Interviewer: The target is a Roadblock/LAMTOR2 domain-containing protein from unclassified Planctomycetota, possibly just one domain of it: MNIYESLSSPSFTMNEQIARQVFDTVPEGGPLVLIMDRHGNRWPSNSDQFARLNISESLLEELCAKIDDGDEPIITQVHEYSIVAAGLATEQRDCGCILIAVPQSSPESTFSNVDLIEMLLGQFNVIARLIEKNNLLYEAQLRHYRVGAQSAIASN

The starting binder is a nanobody, numbered sequentially rather than by an antibody scheme: QVQLVESGGGLVQAGGSLRLSCAASGYTDSIEFMGWFRQAPGKEREGVAAMFFEDDKALYADSVKGRFTISRDKGKNTVYLQMDSLKPEDTATYYCAALVELPGGLYSLQWGQGTQVTVSS

Backbone model:
Amino acid sequence: MNIYESLSSPSFTMNEQIARQVFDTVPEGGPLVLIMDRHGNRWPSNSDQFARLNISESLLEELCAKIDDGDEPIITQVHEYSIVAAGLATEQRDCGCILIAVPQSSPESTFSNVDLIEMLLGQFNVIARLIEKNNLLYEAQLRHYRVGAQSAIASN
Amino acid sequence: QVQLVESGGGLVQAGGSLRLSCAASGYTDSIEFMGWFRQAPGKEREGVAAMFFEDDKALYADSVKGRFTISRDKGKNTVYLQMDSLKPEDTATYYCAALVELPGGLYSLQWGQGTQVTVSS
């Protein structure tokens, strides 16, 4: 059993720190990325540019619902962007959804971009899972440090 | 849900031919395109050919133009990939894919299980 399997935990929760680490892998001028969870939290990679897309709340909810139905990746057009939505998952947690906005969209451009889309979605899921594992390790180390510090204080 | 079933893969000598087929069932009235992608070991998946159902337009990767032909069985949501003048570089797992329209202007990208094509020198 490798270390990643032994560290699986129900404590994974999307937050701004994790979303920022995912966004840090996207180069300047890369695709727009939105991470969202099931509690209404949204983390856009660029708030101003995502606001200009004016993606409705009902569309976001429908994309997540289609992901839950197993239809991912889901693709739709918003203005001049192709919006690609897929799940961010461990099997044990409802982690939420990731959206990628890619400029210029047509059926022909979708065919041409499939390999890029699948590669990006795969990379983001791997990165999110690695960040989760590292955060769980760090939290466990901090817990041991706190117990040790409390014991040292009490010995006086 | 659309289900995609591929067949026709196998082992063939360089210069030979194979014909792949992919049959779609389920939401078959709403397919935007069906096409073929391939992935060789250690390489990224790449597009090979697509058939767009609105106008029967075909697109091809430059590496297969003139050698591969995609076609469609009218009245069935089945596409074929005729592969002629095969080269060892064509060795890969070939995947059928479909872009399927859902209610509300959404699309779902669906994949088949893949079929192996091996071209020996």

Where do they meet?

Designer: The target offers a strand, Ile74 to Thr76, preceded by Asp71 and Pro73 and flanked by helices bearing Glu62, Lys66, Phe111 and Val114. The binder's CDR3 loop pairs with that strand, while CDR1, CDR2 and the framework gather around Phe111. All structures here are modelled, so every binding effect is a prediction, not a measurement.

Interviewer: Every swap is in the binder. How do proline 103 to arginine and leucine 106 to glutamine affect predicted binding strength?

Designer: It decreases. In CDR3, Leu106 rests against the target's Glu62, Lys66, Ile74 and Thr76. Both new residues hydrogen-bond to Lys66, but Gln106 leaves Glu62, and the binder's Gly105 loses its backbone bond to Thr76. Polar contacts may be a poor substitute for leucine's fit.

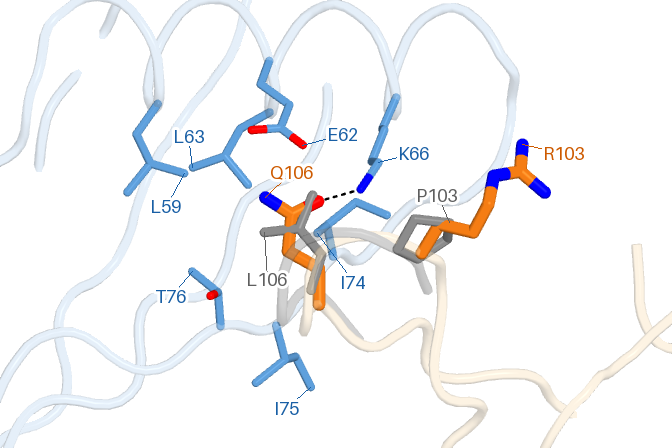
Proline 103 to arginine and leucine 106 to glutamine near Glu62, Lys66 and Ile74, with old side chains gray, new ones orange and target residues blue. The close-ups each come from a single predicted structure, whose polar contacts are dashed; the description keeps to bonds found in a majority of the models.

Interviewer: Are leucine 102 to serine and glycine 105 to alanine predicted to be deleterious?

Designer: Yes, severely, and no reliable pose emerges. Leu102 lay against the target's Asp71, and Gly105 bonded to Thr76. Serine offers less packing surface and alanine restricts the backbone, so either could unsettle CDR3.

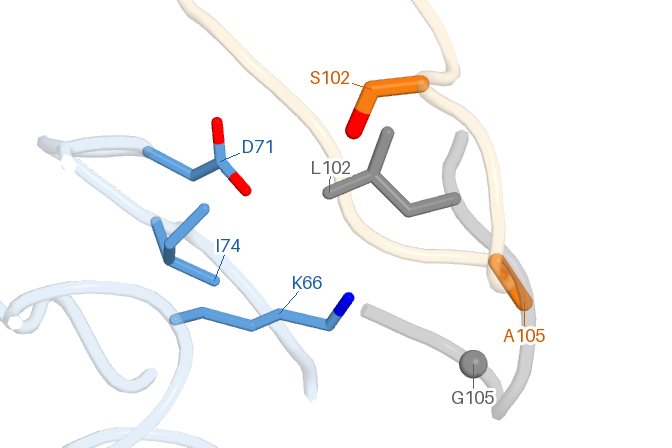
Leucine 102 to serine and glycine 105 to alanine, with the target's Lys66, Asp71 and Ile74.

Interviewer: True or false: leucine 106 to glutamine with tyrosine 107 to methionine would boost predicted affinity.

Designer: False; it plunges, and the placement becomes uncertain. Tyr107 paired backbones with the target's Ile75 and leaned on it. Methionine could keep that pairing, but losing the ring alongside Leu106 may leave too little support.

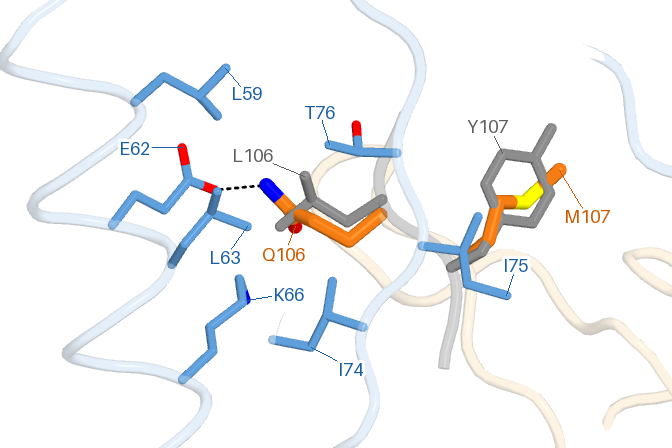
Leucine 106 to glutamine and tyrosine 107 to methionine, with the target's Lys66, Ile74 and Ile75.

Interviewer: In the model, do leucine 102 to phenylalanine and leucine 106 to valine tighten or loosen the complex?

Designer: They loosen it greatly, leaving no trustworthy pose. Both stay hydrophobic, so shape may matter: phenylalanine is bulkier beside the target's Asp71, and valine has less reach toward Glu62 and Lys66.

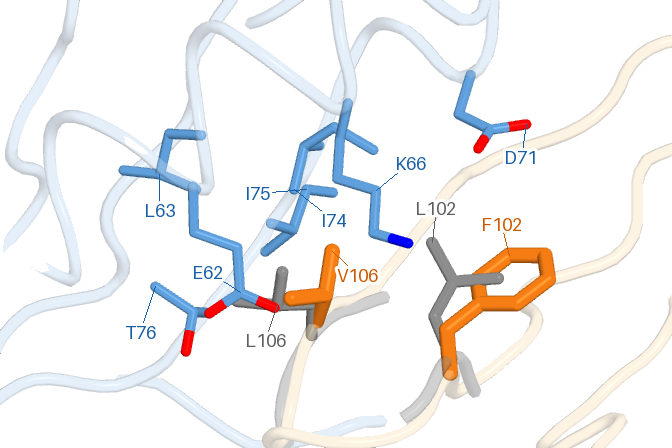
Leucine 102 to phenylalanine and leucine 106 to valine, overlaid on the earlier pose near the target's Lys66, Asp71 and Ile74.

Interviewer: Briefly: leucine 99 to serine, leucine 109 to isoleucine, and predicted binding?

Designer: Badly impaired, with no dependable pose. In CDR3, Leu99 grazed the target's Ile75 and Thr110, while Leu109 bonded to Pro73's backbone and touched Val114. Serine removes hydrophobic bulk, and isoleucine's earlier branch may fit awkwardly.

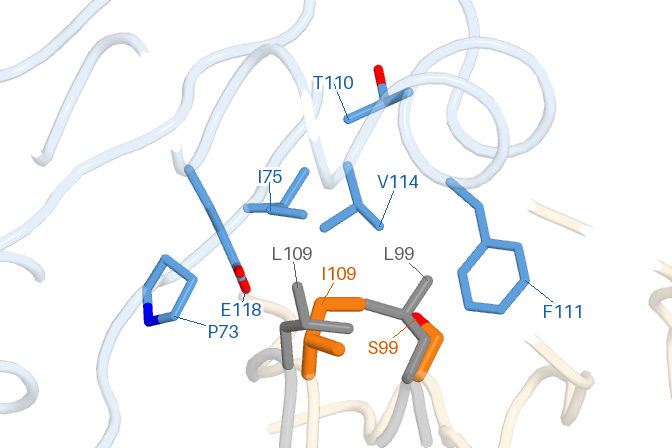
Leucine 99 to serine and leucine 109 to isoleucine, with the target's Pro73, Ile75 and Val114.

Interviewer: What do alanine 50 to glycine and leucine 59 to valine do to computed binding strength?

Designer: It falls sharply, and the binder finds no convincing position. These CDR2 residues sat against the target's Phe111 and Glu108, respectively. Trimming both probably leaves that helix poorly covered.

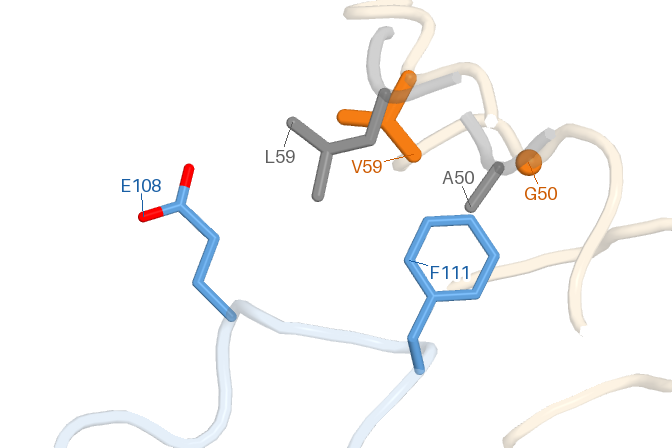
Alanine 50 to glycine and leucine 59 to valine, with the target's Glu108 and Phe111.

Interviewer: Are leucine 102 to isoleucine and glycine 105 to arginine deleterious in the model?

Designer: No, they are advantageous, and this becomes the running best. Ile102 still meets the target's Asp71, while Arg105 only brushes Thr76, without glycine's bond. The gain may come from resettling elsewhere: the binder's Phe33 reaches Thr110, its Leu106 reaches Leu63, and its Leu59 shifts from Glu108 to Phe111.

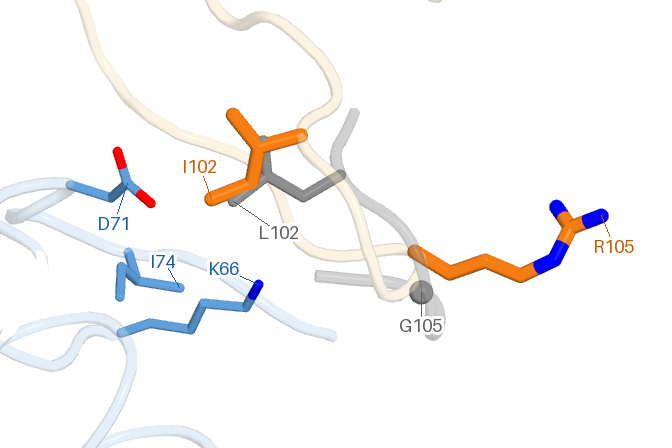
Leucine 102 to isoleucine and glycine 105 to arginine, with the target's Lys66, Asp71 and Ile74.

Interviewer: True or false: adding serine 108 to lysine and leucine 109 to proline raises predicted affinity.

Designer: False; it drops steeply. Lys108 trades serine's hydrogen bond to the target's Asp71 backbone for a salt bridge with its side chain. Pro109 touches Pro73 and Ile75, but lacks the amide hydrogen to bond with Pro73 and loses Val114. The binder's new contacts with Thr110 and Phe111 also disappear.

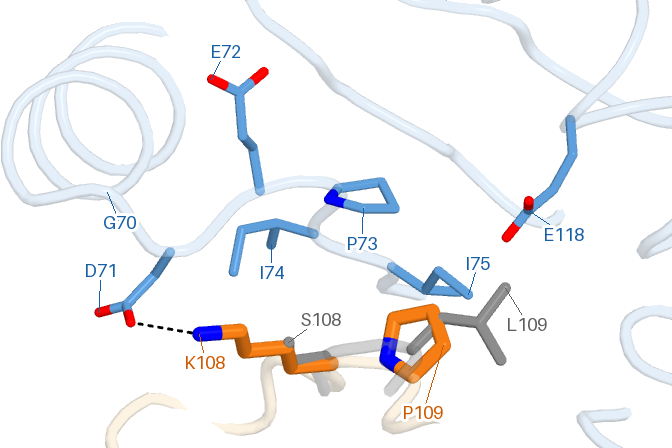
Serine 108 to lysine and leucine 109 to proline, with the target's Asp71, Pro73 and Ile75.

Interviewer: Do alanine 50 to asparagine and serine 108 to proline tighten or loosen the modelled complex?

Designer: They loosen it. Asn50 keeps the target's Phe111 and adds a hydrogen bond to Ser112. Pro108 lies against Asp71 and Ile74 but forfeits serine's bond. Packing around the Phe111 helix reshuffles, with gains and losses, so the cause is unclear.

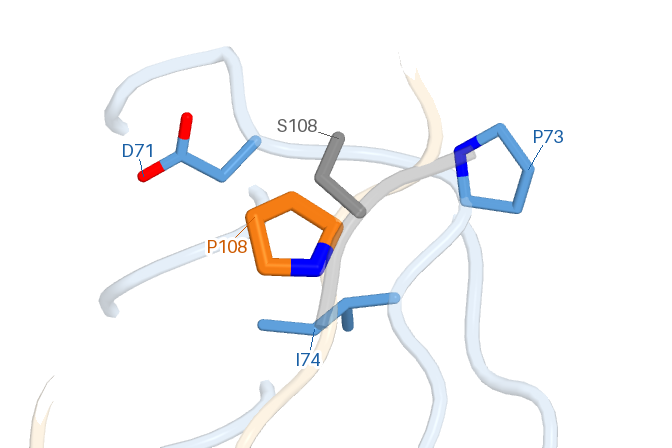
Serine 108 to proline, with the target's Asp71, Pro73 and Ile74.

Interviewer: Leucine 99 to tyrosine, leucine 109 to phenylalanine, and predicted binding?

Designer: Improved, giving a new running best. Tyr99 presses on the target's Ile75 and Thr110, which leucine only skimmed. Phe109 gives up Pro73, backbone bond included, but covers Ile75, Thr110 and Val114. The rings plausibly fill the space between strand and helix better. The framework's Phe37 and Arg45 also reach the target's Asp115.

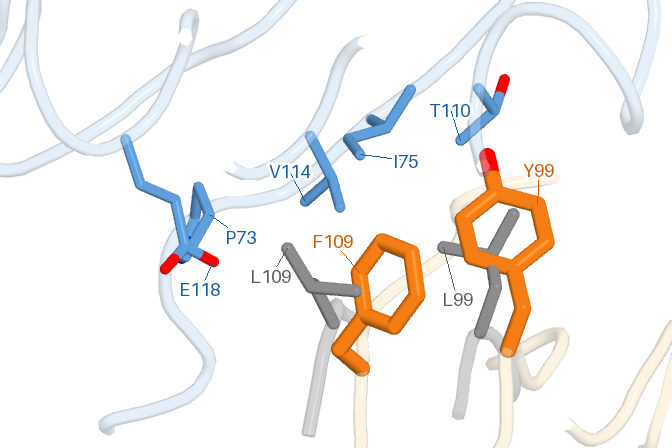
Leucine 99 to tyrosine and leucine 109 to phenylalanine, with the target's Ile75, Thr110 and Val114.

Interviewer: What impact do isoleucine 102 to leucine and leucine 106 to valine have on predicted binding strength?

Designer: It decreases greatly, with no credible pose. Ile102 was by now only lightly touching the target, and leucine was tolerated there at the start. Suspicion therefore falls on shortening Leu106, which spanned the target's Glu62, Leu63, Lys66, Ile74 and Thr76.

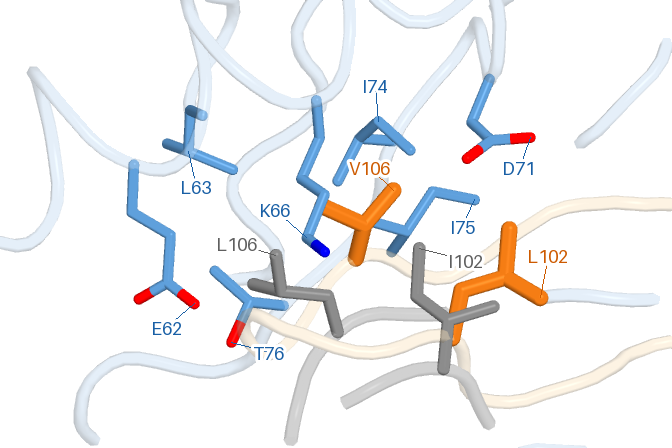
Isoleucine 102 to leucine and leucine 106 to valine, superimposed on the earlier pose near the target's Leu63, Lys66 and Ile74.

Interviewer: Are lysine 57 to glutamate and leucine 106 to isoleucine expected to harm binding?

Designer: Yes, heavily; the model cannot place the binder with confidence. CDR2's Lys57 formed a salt bridge with the target's Glu108, which glutamate would repel. Isoleucine also changes the shape wedged between Lys66 and Ile74. Either could be responsible.

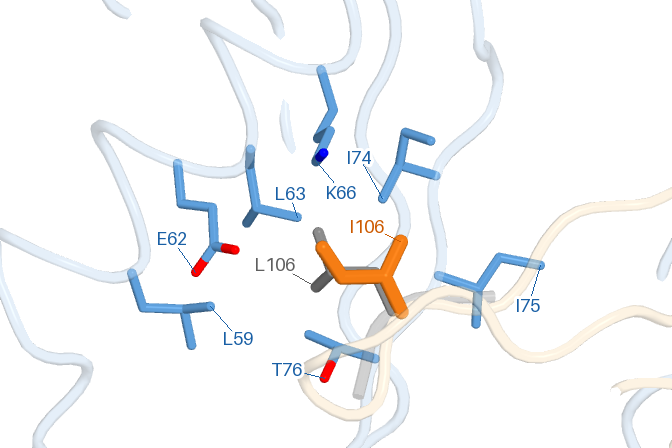
Leucine 106 to isoleucine, laid onto the earlier pose beside the target's Glu62, Lys66 and Ile74.

Interviewer: True or false: phenylalanine 52 to leucine with phenylalanine 109 to leucine lifts computed affinity.

Designer: False; it goes down. In CDR2, Leu52 keeps the target's Pro107 but loses Glu108. Leu109 keeps Val114 but loses Ile75 and Thr110, and the binder's Arg45 loses its salt bridge to Asp115. The broader rings seem to cover these surfaces better.

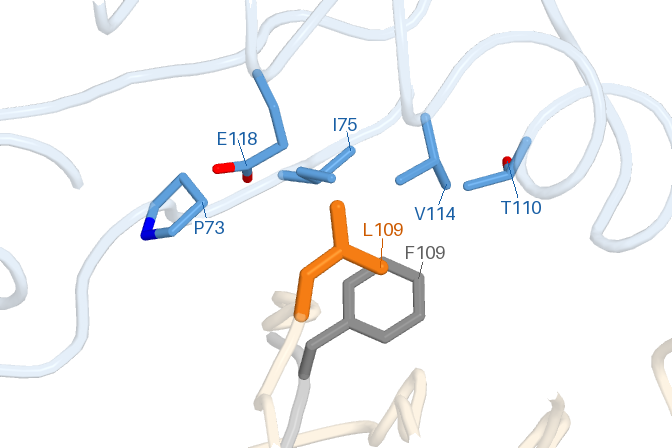
Phenylalanine 109 to leucine, with the target's Ile75, Thr110 and Val114.

Interviewer: Do methionine 34 to threonine and serine 108 to lysine make the modelled complex tighter or looser?

Designer: Tighter, and both join the running best. Ser108, by now bonded to the target's Pro73 backbone, gives way to a lysine that forms a salt bridge with Asp71. That is the likelier cause, since CDR1's position 34 makes no steady target contact either way, though an indirect effect is possible. It also suggests that proline drove the earlier loss with Lys108.

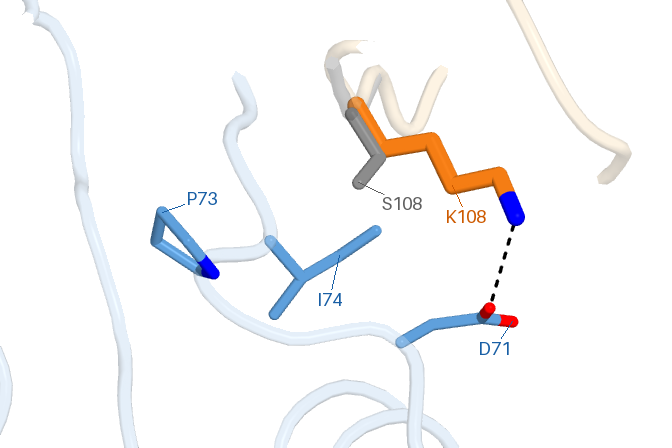
Serine 108 to lysine, with the target's Asp71, Pro73 and Ile74.

Interviewer: Briefly: proline 103 to glycine, arginine 105 to glycine, and predicted binding?

Designer: Little effect, so the running best stands. Position 103 has no lasting target contact. Arg105 now bonds to the target's Thr76 through its backbone, and glycine does likewise, so the arginine side chain looks dispensable.

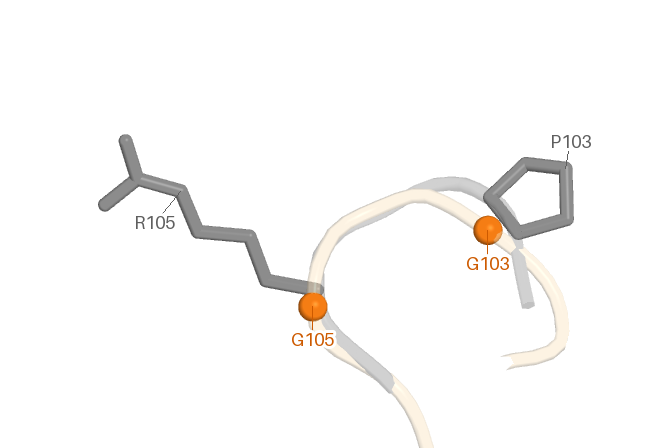
Proline 103 to glycine and arginine 105 to glycine, with no target residue near enough to draw.

Interviewer: How does predicted binding strength respond to phenylalanine 33 to valine and tyrosine 99 to asparagine?

Designer: It collapses, and no pose is reliable. CDR1's Phe33 covered the target's Pro107, Thr110 and Phe111, while Tyr99 covered Ile75 and Thr110. Removing both rings probably hollows out the interface's centre.

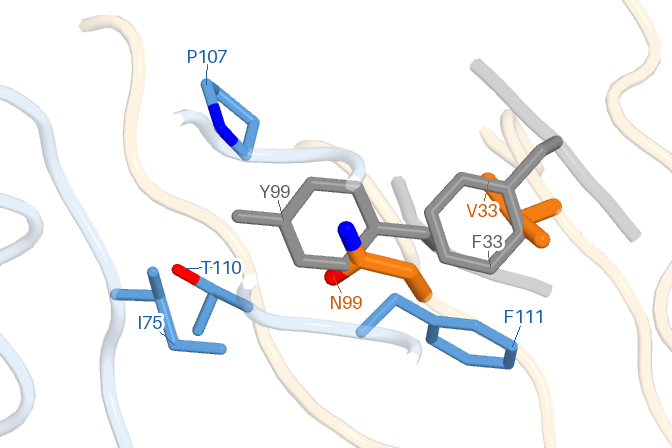
Phenylalanine 33 to valine and tyrosine 99 to asparagine, with the target's Ile75, Pro107, Thr110 and Phe111.

Interviewer: Are proline 103 to glycine and glycine 104 to glutamate deleterious in the prediction?

Designer: No, they are roughly neutral, and neither is kept. These positions have no steady hold on the target before or after, which may explain their tolerance. The binder's Leu106 and Tyr107 lose some strand packing, at little apparent cost.

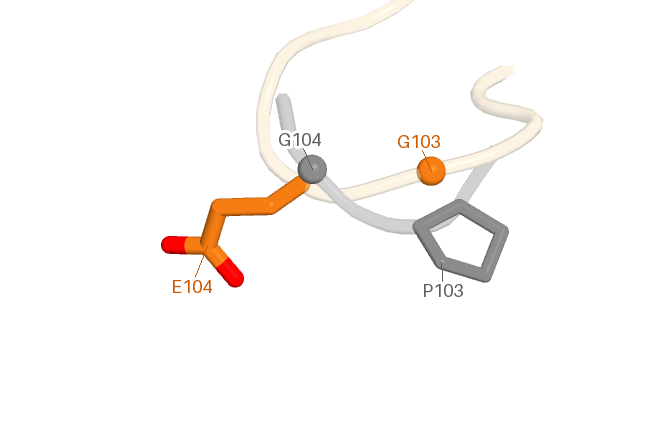
Proline 103 to glycine and glycine 104 to glutamate, with no target residue close enough to show.

Interviewer: True or false: isoleucine 102 to valine with lysine 108 to aspartate increases predicted affinity.

Designer: False; it falls dramatically, leaving the pose unresolved. Aspartate would replace the salt bridge to the target's Asp71 with repulsion, and valine shortens the side chain that rested on Lys66.

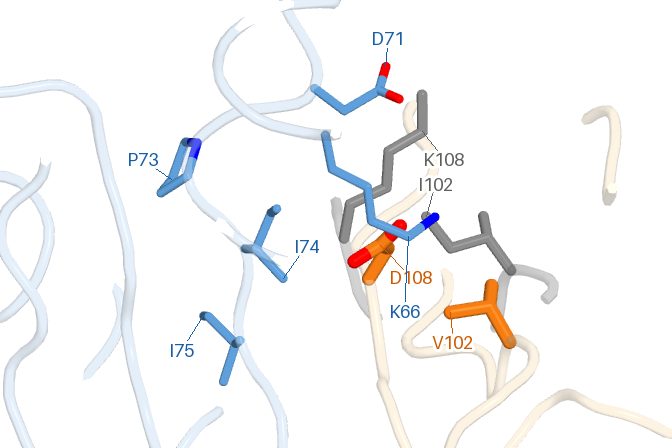
Isoleucine 102 to valine and lysine 108 to aspartate, with the target's Lys66 and Asp71.

Interviewer: Which design comes out best overall?

Designer: The one carrying Thr34, Tyr99, Ile102, Arg105, Lys108 and Phe109. It is predicted to bind far better than the start, with a confidently modelled interface: QVQLVESGGGLVQAGGSLRLSCAASGYTDSIEFTGWFRQAPGKEREGVAAMFFEDDKALYADSVKGRFTISRDKGKNTVYLQMDSLKPEDTATYYCAAYVEIPGRLYKFQWGQGTQVTVSS

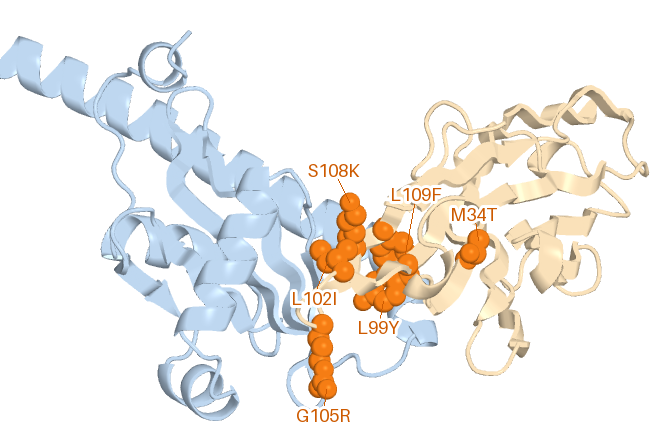
The whole final complex, with the target pale blue, the binder pale orange and side chains that differ from the start as orange spheres.

Interviewer: What does this target want from a binder?

Designer: The predictions favor an aromatic core: binder Tyr99 and Phe109 over the target's Ile75 and Thr110, with Phe33, Phe37 and Phe52 around Phe111. Along the target's strand, they favor Leu106 beside Ile74 and backbone bonds from binder positions 105 and 107. At the edges, they favor positive side chains facing acids: binder Lys108 with Asp71, and Arg45 with Asp115 and Glu118. Binder positions 103 and 104 look comparatively tolerant.

They disfavor replacing the binder's Leu106, shrinking its core side chains, putting proline at 108 or 109, and placing acids at 57 or 108, opposite the target's own. Because the swaps came in pairs, each residue's share remains an inference.